# A minibinder against the putative N-acetyltransferase YjaB

Target, YjaB from Alphaproteobacteria: MTSKIRIVRAEPGHLREIVAIINVGATSVRQGREFAEWQDYQPAFEALVTAPEADIYVALNDADEVVGTYQIHFLKGIAFKGRPRATIESVHVRPDQRGNGIGRQMMDHAEILARSANACMLQLTSNKEREGSHHFYLRLGYDQSHFGYKKMLV

Starting binder: MRLPDGAFVFVEPDPDDPGERRVYAYFWRDGEFSAYSGRLRVADPLRESARAFVARARALDEER

Structure prediction before any mutation:
């Protein structure tokens, strides 16, 4: 059986679905507030899609529904003769679509983008308590070579 | 970012089923990336079954 998705740069019409996927587990009460709150993400979305060093992508099924999303940033630096470092963020697959290879396809798309931009590496962080995600990235050739530290400022 | 036009095909073992392989065909052009995926049985001839999948994926992609 042949399955198909398209991965495209996110457009304003995708934002509501992107927010829904990122906010997995929203309750009925939260769902009503989410409709009011998804528009609150419009300034951040516009800033992201207009930034020359960043993009947000969506994976679409044949019904043009958003089944996945991820963000990519290209960080400038001196190391590696100034080649950018591609950082992948907010990788999400719609829960009912997990296990169908969509995450793999988005990560492959990100690698193709990073190579086309002459990046020296792809990097990301993943929740250390989710072994499935850990094995997923190892199979894709990522090394768990560094510790990640977060200090919440909110 | 805009990708130049291209195509890529690969096969990998299924991490959950040693009797199957996963096959992928990616096509990108005009700013659009299409990803086709399927499964091949390890018991089937790899080269022939992979070629059949790629032919189906290419035909589907060209209908767009």
């Amino acid at each position: 059986m042949t399955s198909k998705i398209r991965i495209v740069r996110a457009e304003p019409g995708h934002l509501r679905e992107i927010v829904a996927i990122i906010n997995v587990g929203a309750t009925s009460v939260r769902q009503g507030r989410e409709f009011a709150e998804w528009q609150d993400y419009q300034p951040a979305f516009e800033a992201l899609v207009t930034a020359p060093e960043a993009d947000i992508y969506v994976a679409l099924n044949d019904a043009d529904e958003v089944v996945g999303t991820y963000q990519i940033h290209f960080l400038k630096g001196i190391a590696f003769k100034g080649r950018p470092r591609a950082t992948i963020e907010s990788v999400h697959v719609r829960p009912d679509q997990r296990g169908n290879g969509i995450g793999r396809q988005m990560m492959d798309h990100a690698e193709i983008l990073a190579r086309s931009a002459n990046a020296c590496m792809l990097q990301l962080t993943s929740n250390k308590e989710r072994e499935g995600s850990h094995h997923f990235y190892l199979r894709l050739g990522y090394d768990q070579s560094h510790f990640g530290y977060k200090k919440m400022l909110v | 970012m805009r990708l130049p036009d291209g195509a890529f095909v690969f096969v990998e073992p299924d991490p959950d089923d040693p009797g199957e392989r996963r096959v992928y065909a990616y096509f990108w052009r005009d700013g659009e990336f299409s990803a086709y995926s399927g499964r091949l049985r390890v018991a089937d001839p790899l080269r022939e079954s992979a070629r059949a999948f790629v032919a189906r994926a290419r035909a589907l992609d060209e209908e767009r």

All structures and binding outcomes here are computed predictions, not measurements.

## 1. E63A

Binder E63, in the helix, has no lasting contact with the target. With E63A present, the binder's predicted hold stays about the same. Alanine makes no contact either, so this position probably contributes little. The starting design remains the running best.

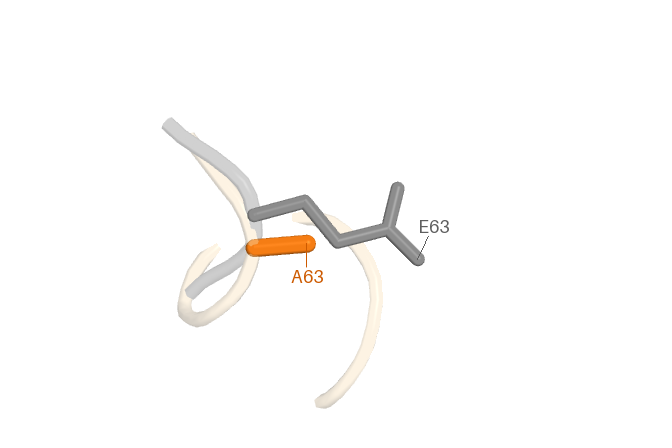
E63A, with no target residue near enough to draw; in close-ups the old side chain is gray, the new one orange and target residues blue. Only one of the repeated predictions is pictured each time, with dashes for its possible hydrogen bonds; some don't hold up in repeat predictions, and the text doesn't count them.

## 2. F33V

Binder F33, on strand 4, pairs its backbone with target I7 and rests its ring against I7, H109 and I112. The predicted consequence of F33V is much worse binding, with no reliable placement on the target. Valine suits a strand but is probably too short to fill this largely hydrophobic patch.

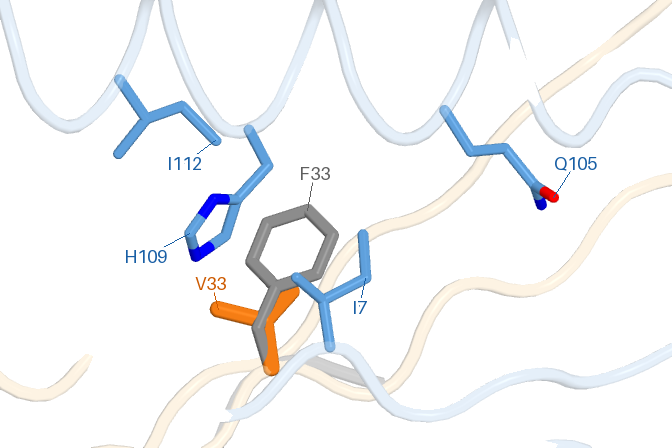
F33V with target I7, Q105, H109 and I112.

## 3. Y26N and Y36D

Binder Y26, on strand 3, lies against target Q105 and D108 and hydrogen-bonds to D108. Binder Y36, on strand 4, covers target T2 and K4. The variant is predicted to fall far below the running best, and its docking is uncertain. Both changes replace a broad ring with a short polar group, which likely costs packing, but their effects cannot be separated.

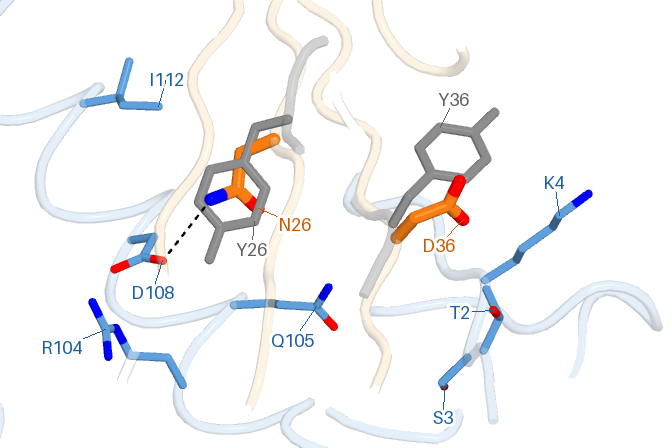
Y36D and Y26N with target T2, S3, K4, R104, Q105, D108 and I112.

## 4. R22W, E32T, S34D and R39Y

Binder R22, on strand 3, grazes target G99 and G101. On strand 4, E32 forms a salt bridge with target R6, S34 brushes target K4, I5 and R6, and R39 just reaches target M1. With these changes, the modelled hold loosens.

D34 gains a salt bridge to target K4, while T32 still touches R6 but cannot pair with its charge. W22 and Y39 find no stable partner, and binder P15 and Y24 lose contact with target R139 and R104, respectively. The new ion pair apparently fails to offset these losses.

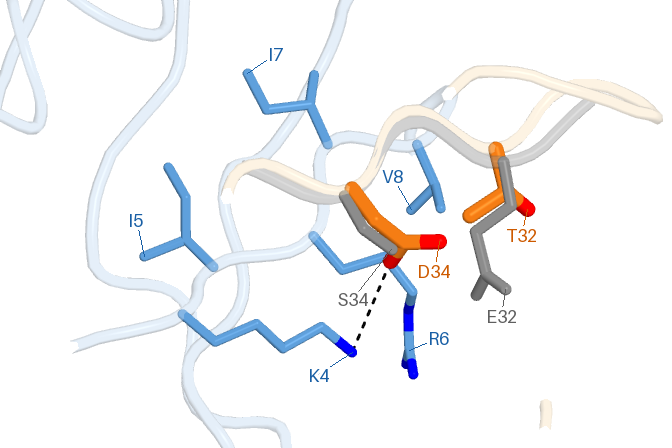
S34D and E32T with target K4, I5, R6, I7 and V8.

## 5. F33W, S37K, R56H and R64W

Binder F33 occupies the patch at target I7, H109 and I112, and S37 pairs its backbone with target S3. Helical R56 skims target T2, while terminal R64 touches target K4 and sits near the like charges of K4 and R6. Predicted binding worsens sharply, leaving no dependable pose. Tryptophan may be too bulky at position 33, though any of the changes could contribute.

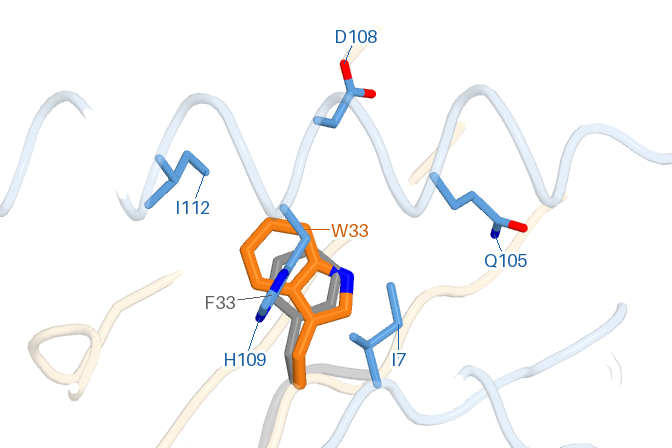
F33W with target I7, Q105, D108, H109 and I112.

## 6. A35H

Binder A35, on strand 4, pairs its backbone with target I5 and tucks its methyl against I5 and Q105. The variant is expected to underperform the running best by a wide margin, and cannot be placed with confidence. An imidazole ring probably does not fit where the two backbones must approach so closely.

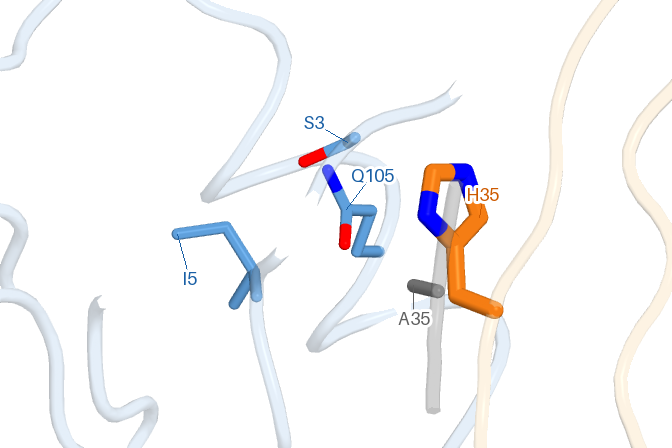
A35H with target S3, I5 and Q105.

## 7. Y26H

Binder Y26 meets target Q105 and D108, hydrogen-bonding to the latter. With histidine here, the predicted hold weakens. H26 touches both residues but loses the hydrogen bond, and neighboring binder Y24 trades target R104 for G101. Tyrosine's longer reach and hydroxyl seem to matter beyond simply supplying a ring.

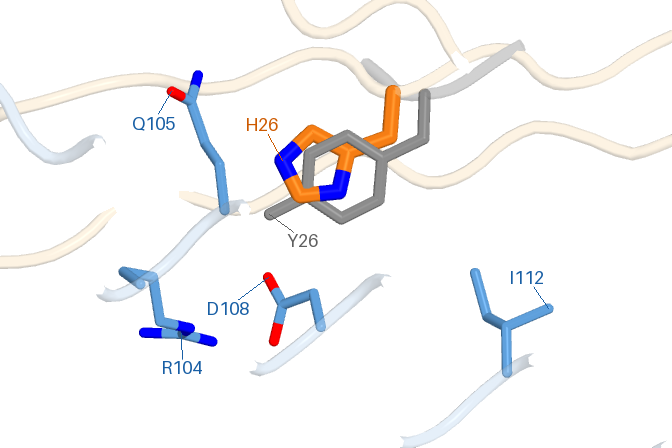
Y26H with target R104, Q105, D108 and I112.

## 8. L3I, A35I, R39E and R64Q

Binder L3, on strand 1, contacts target I112 and L113, and A35 nestles against target I5 and Q105. Binder R39 grazes target M1, and R64 lies against target K4. Together these changes make computed binding far worse, and no convincing complex emerges. Crowding by isoleucine at position 35 would agree with the histidine result, but is not isolated here.

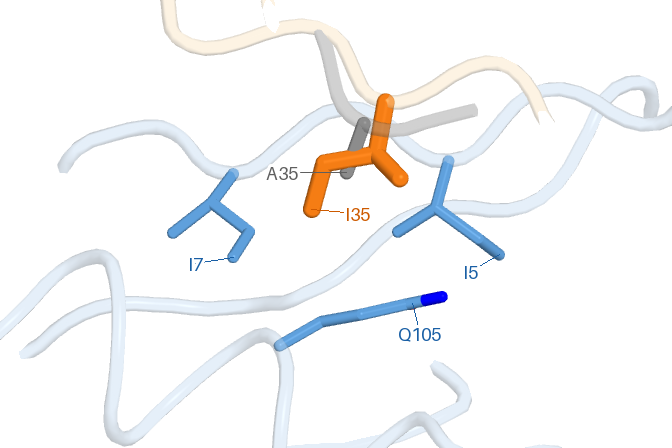
A35I with target I5, I7 and Q105.

## 9. E32R and Y36H

Binder E32 pairs with the charge of target R6, and Y36 covers target T2 and K4. The variant is predicted to underperform the running best. It docks differently, and neither new residue holds a steady contact. Arginine at position 32 would turn attraction to R6 into repulsion, and the smaller ring at 36 may add to the loss.

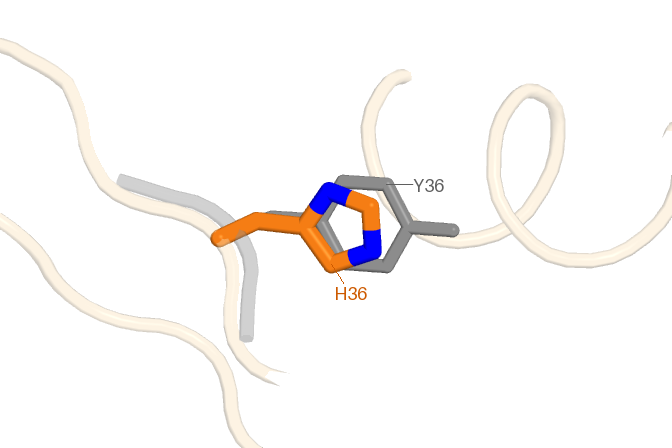
Y36H, with the old binder laid onto the new pose and no target residue near enough to draw.

## 10. P4Y

Binder P4, in a loop, only brushes target S116. With P4Y, the expected hold is essentially unchanged. The tyrosine finds no lasting partner. Binder S37 gains a hydrogen bond to target S3 while binder L3 loses target L113, suggesting minor rearrangement with no net benefit.

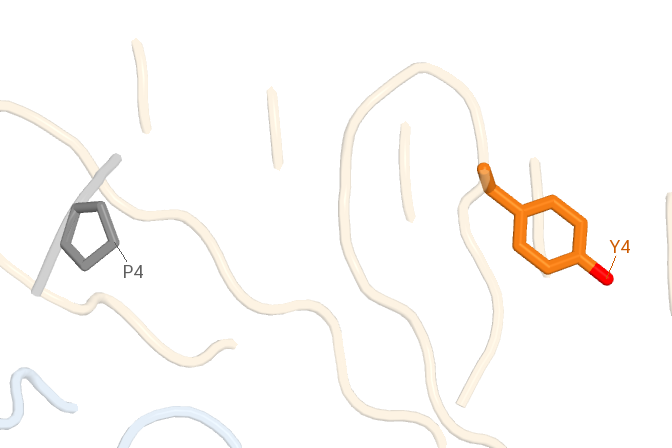
P4Y, with the old binder laid onto the new pose and no target residue close enough to show.

## 11. F33V and Y36R

Binder F33 lies against target I7, H109 and I112, and Y36 against target T2 and K4. Modelled binding deteriorates greatly, with no trustworthy pose. F33V does this on its own, so the result says little about Y36R. The starting design is still the running best.

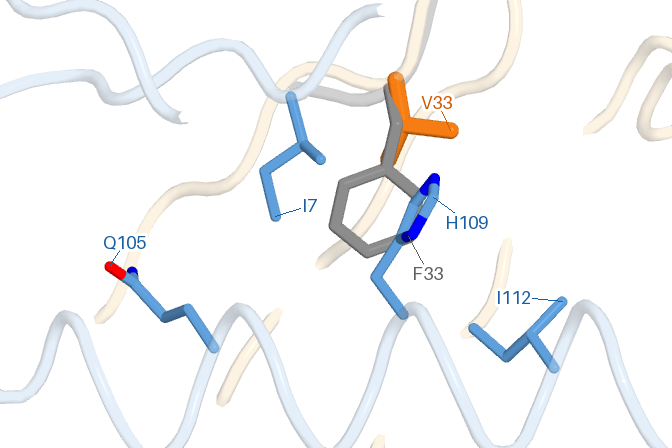
F33V with target I7, Q105, H109 and I112.

## 12. F10V

Binder F10, on strand 2, leans on target R104. The variant is predicted to outperform the running best, and takes its place. V10 makes only glancing contact with target R104 and D108, so added packing does not explain the gain. Valine's preference for strands, or extra room around R104, might.

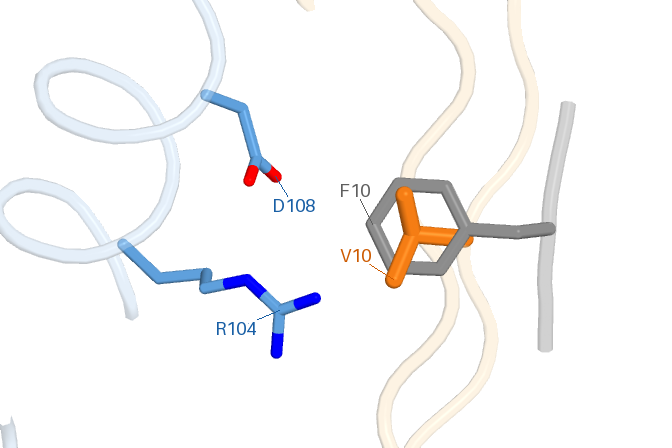
F10V with target R104 and D108.

## 13. R2I, F8Q, R47E and D61E

None of binder R2 (strand 1), F8 (strand 2), R47 or D61 (both helical) contacts the target consistently. With these changes added to F10V, the predicted hold tightens, and all are carried forward.

Only E61 reaches the target, forming a salt bridge with K4, plausibly because glutamate is a methylene longer than aspartate. Binder W28 gains target H109, while binder L3 releases target I112 and L113. The salt bridge is an appealing explanation, but the credit belongs to the set.

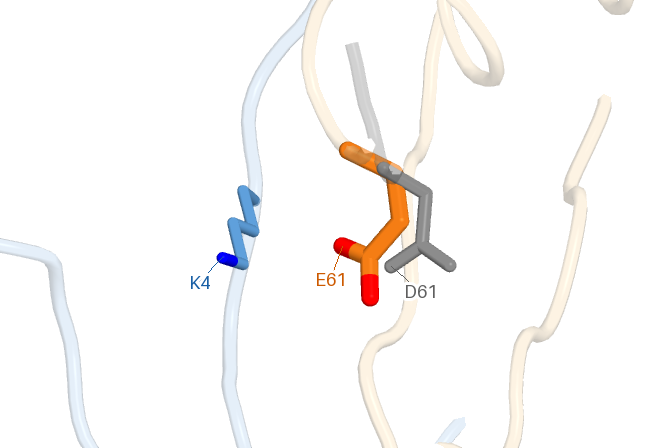
D61E with target K4.

## 14. A35V

Binder A35 sits against target I5 and Q105, its backbone paired with I5. The predicted effect of A35V is weaker binding. Valine preserves those contacts, and binder S37 gains a hydrogen bond to target Q105. However, binder Y24 loses target G101 and R104, and binder L60 loses target T2. Even modest extra bulk seems to push the surrounding surfaces apart.

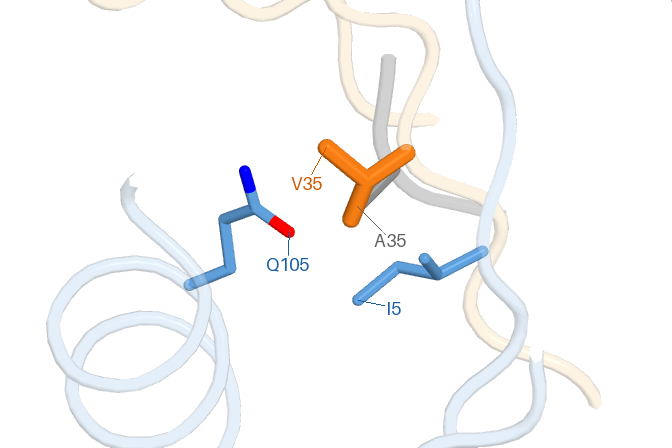
A35V with target I5 and Q105.

## 15. Y26R, E32V, F33Q and A35P

Binder Y26 and E32 bond to target D108 and R6, respectively, while F33 and A35 pair with target I7 and I5. The variant falls far short of the running best in prediction, without a credible pose. Proline lacks the amide hydrogen used in strand pairing, glutamine is a poor match for a hydrophobic patch, and valine cannot form a salt bridge. Any of these, or the loss of Y26, could be responsible.

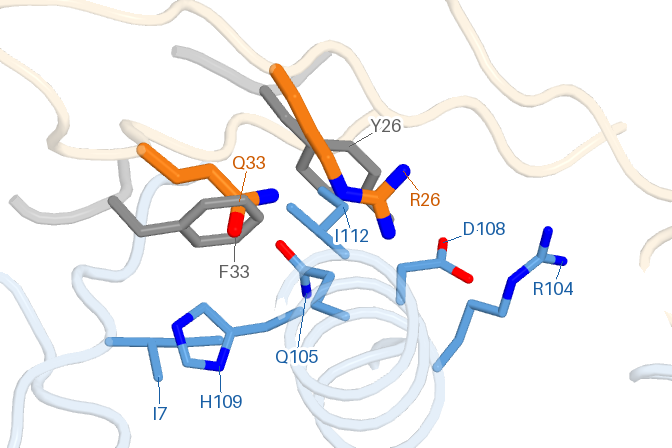
F33Q and Y26R, with the variant laid onto the earlier design's pose, beside target I7, R104, Q105, D108, H109 and I112.

## 16. A25L and S34I

Binder A25, on strand 3, has no regular target partner, and S34 lightly touches target K4, I5 and R6. With both changes, the computed hold strengthens, and this variant becomes the running best.

I34 lies against target K4 and R6, whose long aliphatic stems can accommodate a hydrophobic neighbor. Binder P15 gains target R139 and E32 gains target V8, although W28 loses target I112 and Y36 loses target T2. L25 makes no steady contact but might support the binder's fold, so neither change can claim the gain alone.

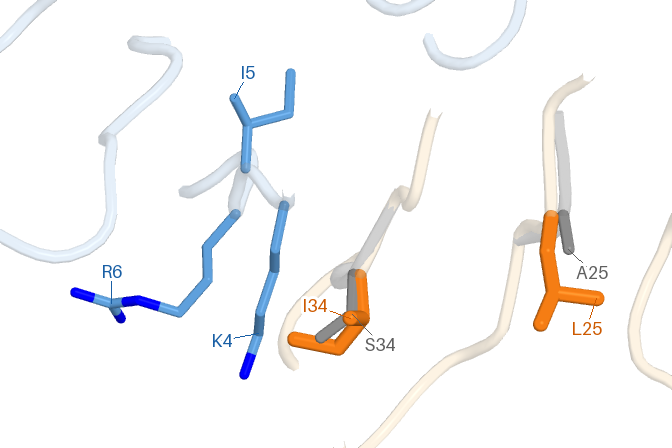
S34I and A25L with target K4, I5 and R6.

## 17. E12M, R22N, Y26V and E32G

Binder E12, on strand 2, and E32 form salt bridges with target R104 and R6, respectively. Binder R22 now hydrogen-bonds to the backbone of target G99 and touches N100, while Y26 bonds to target D108. Predicted binding becomes far worse.

The pose shifts, bringing M12 against target D108 and E111, and V26 against target I112. N22 and G32 make only faint contacts. Binder D14 and D16 gain salt bridges to target R104 and R139, but these apparently cannot replace the original polar anchors.

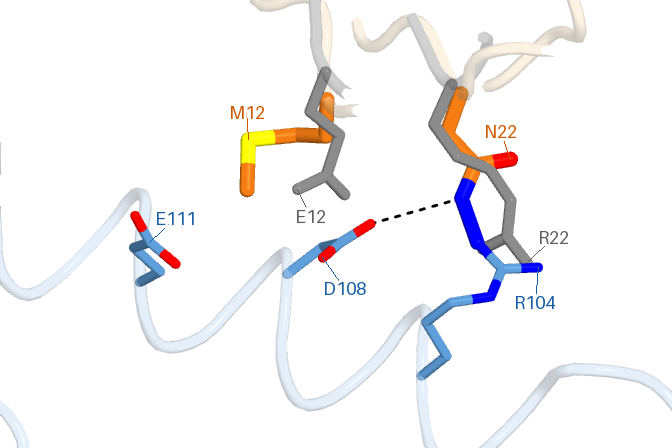
E12M and R22N, with the old binder laid onto the new pose, beside target R104, D108 and E111.

## What the target wants

The best design is variant 16, carrying R2I, F8Q, F10V, A25L, S34I, R47E and D61E. It is predicted to bind far better than the start, with a confidently modelled interface.

Final binder: MILPDGAQVVVEPDPDDPGERRVYLYFWRDGEFIAYSGRLRVADPLEESARAFVARARALEEER

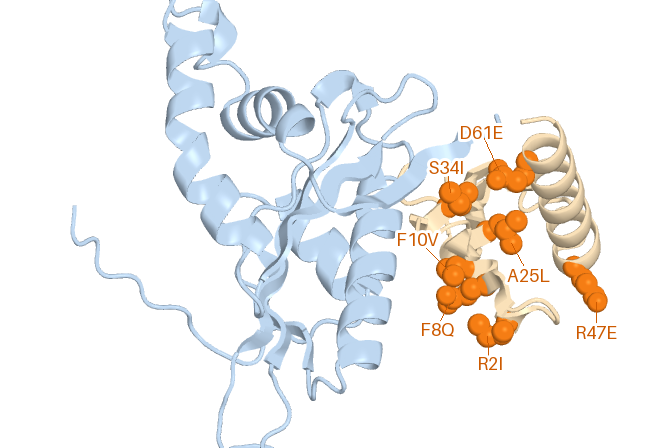
The final complex, with the target pale blue, the binder pale orange and side chains that differ from the start as orange spheres.

The predictions favor a binder strand that pairs through positions 33, 35 and 37 with target I7, I5 and S3. Position 33 is best served by phenylalanine, reaching target I7, H109 and I112, and position 35 by alanine, which outperforms both valine and histidine. Against the target helix, the predictions favor tyrosine at binder position 26, bonded to D108, and a smaller residue than phenylalanine at 10, as valine shows. Binder Y24 and W28 extend this contact surface.

Evidence from combined changes also favors glutamates at binder positions 12, 32 and 61, facing target R104, R6 and K4, and isoleucine at 34 along the stems of K4 and R6. The changes to avoid are added bulk at 35, a small side chain at 33 and loss of the tyrosine at 26, and probably also a positive charge opposite target R6.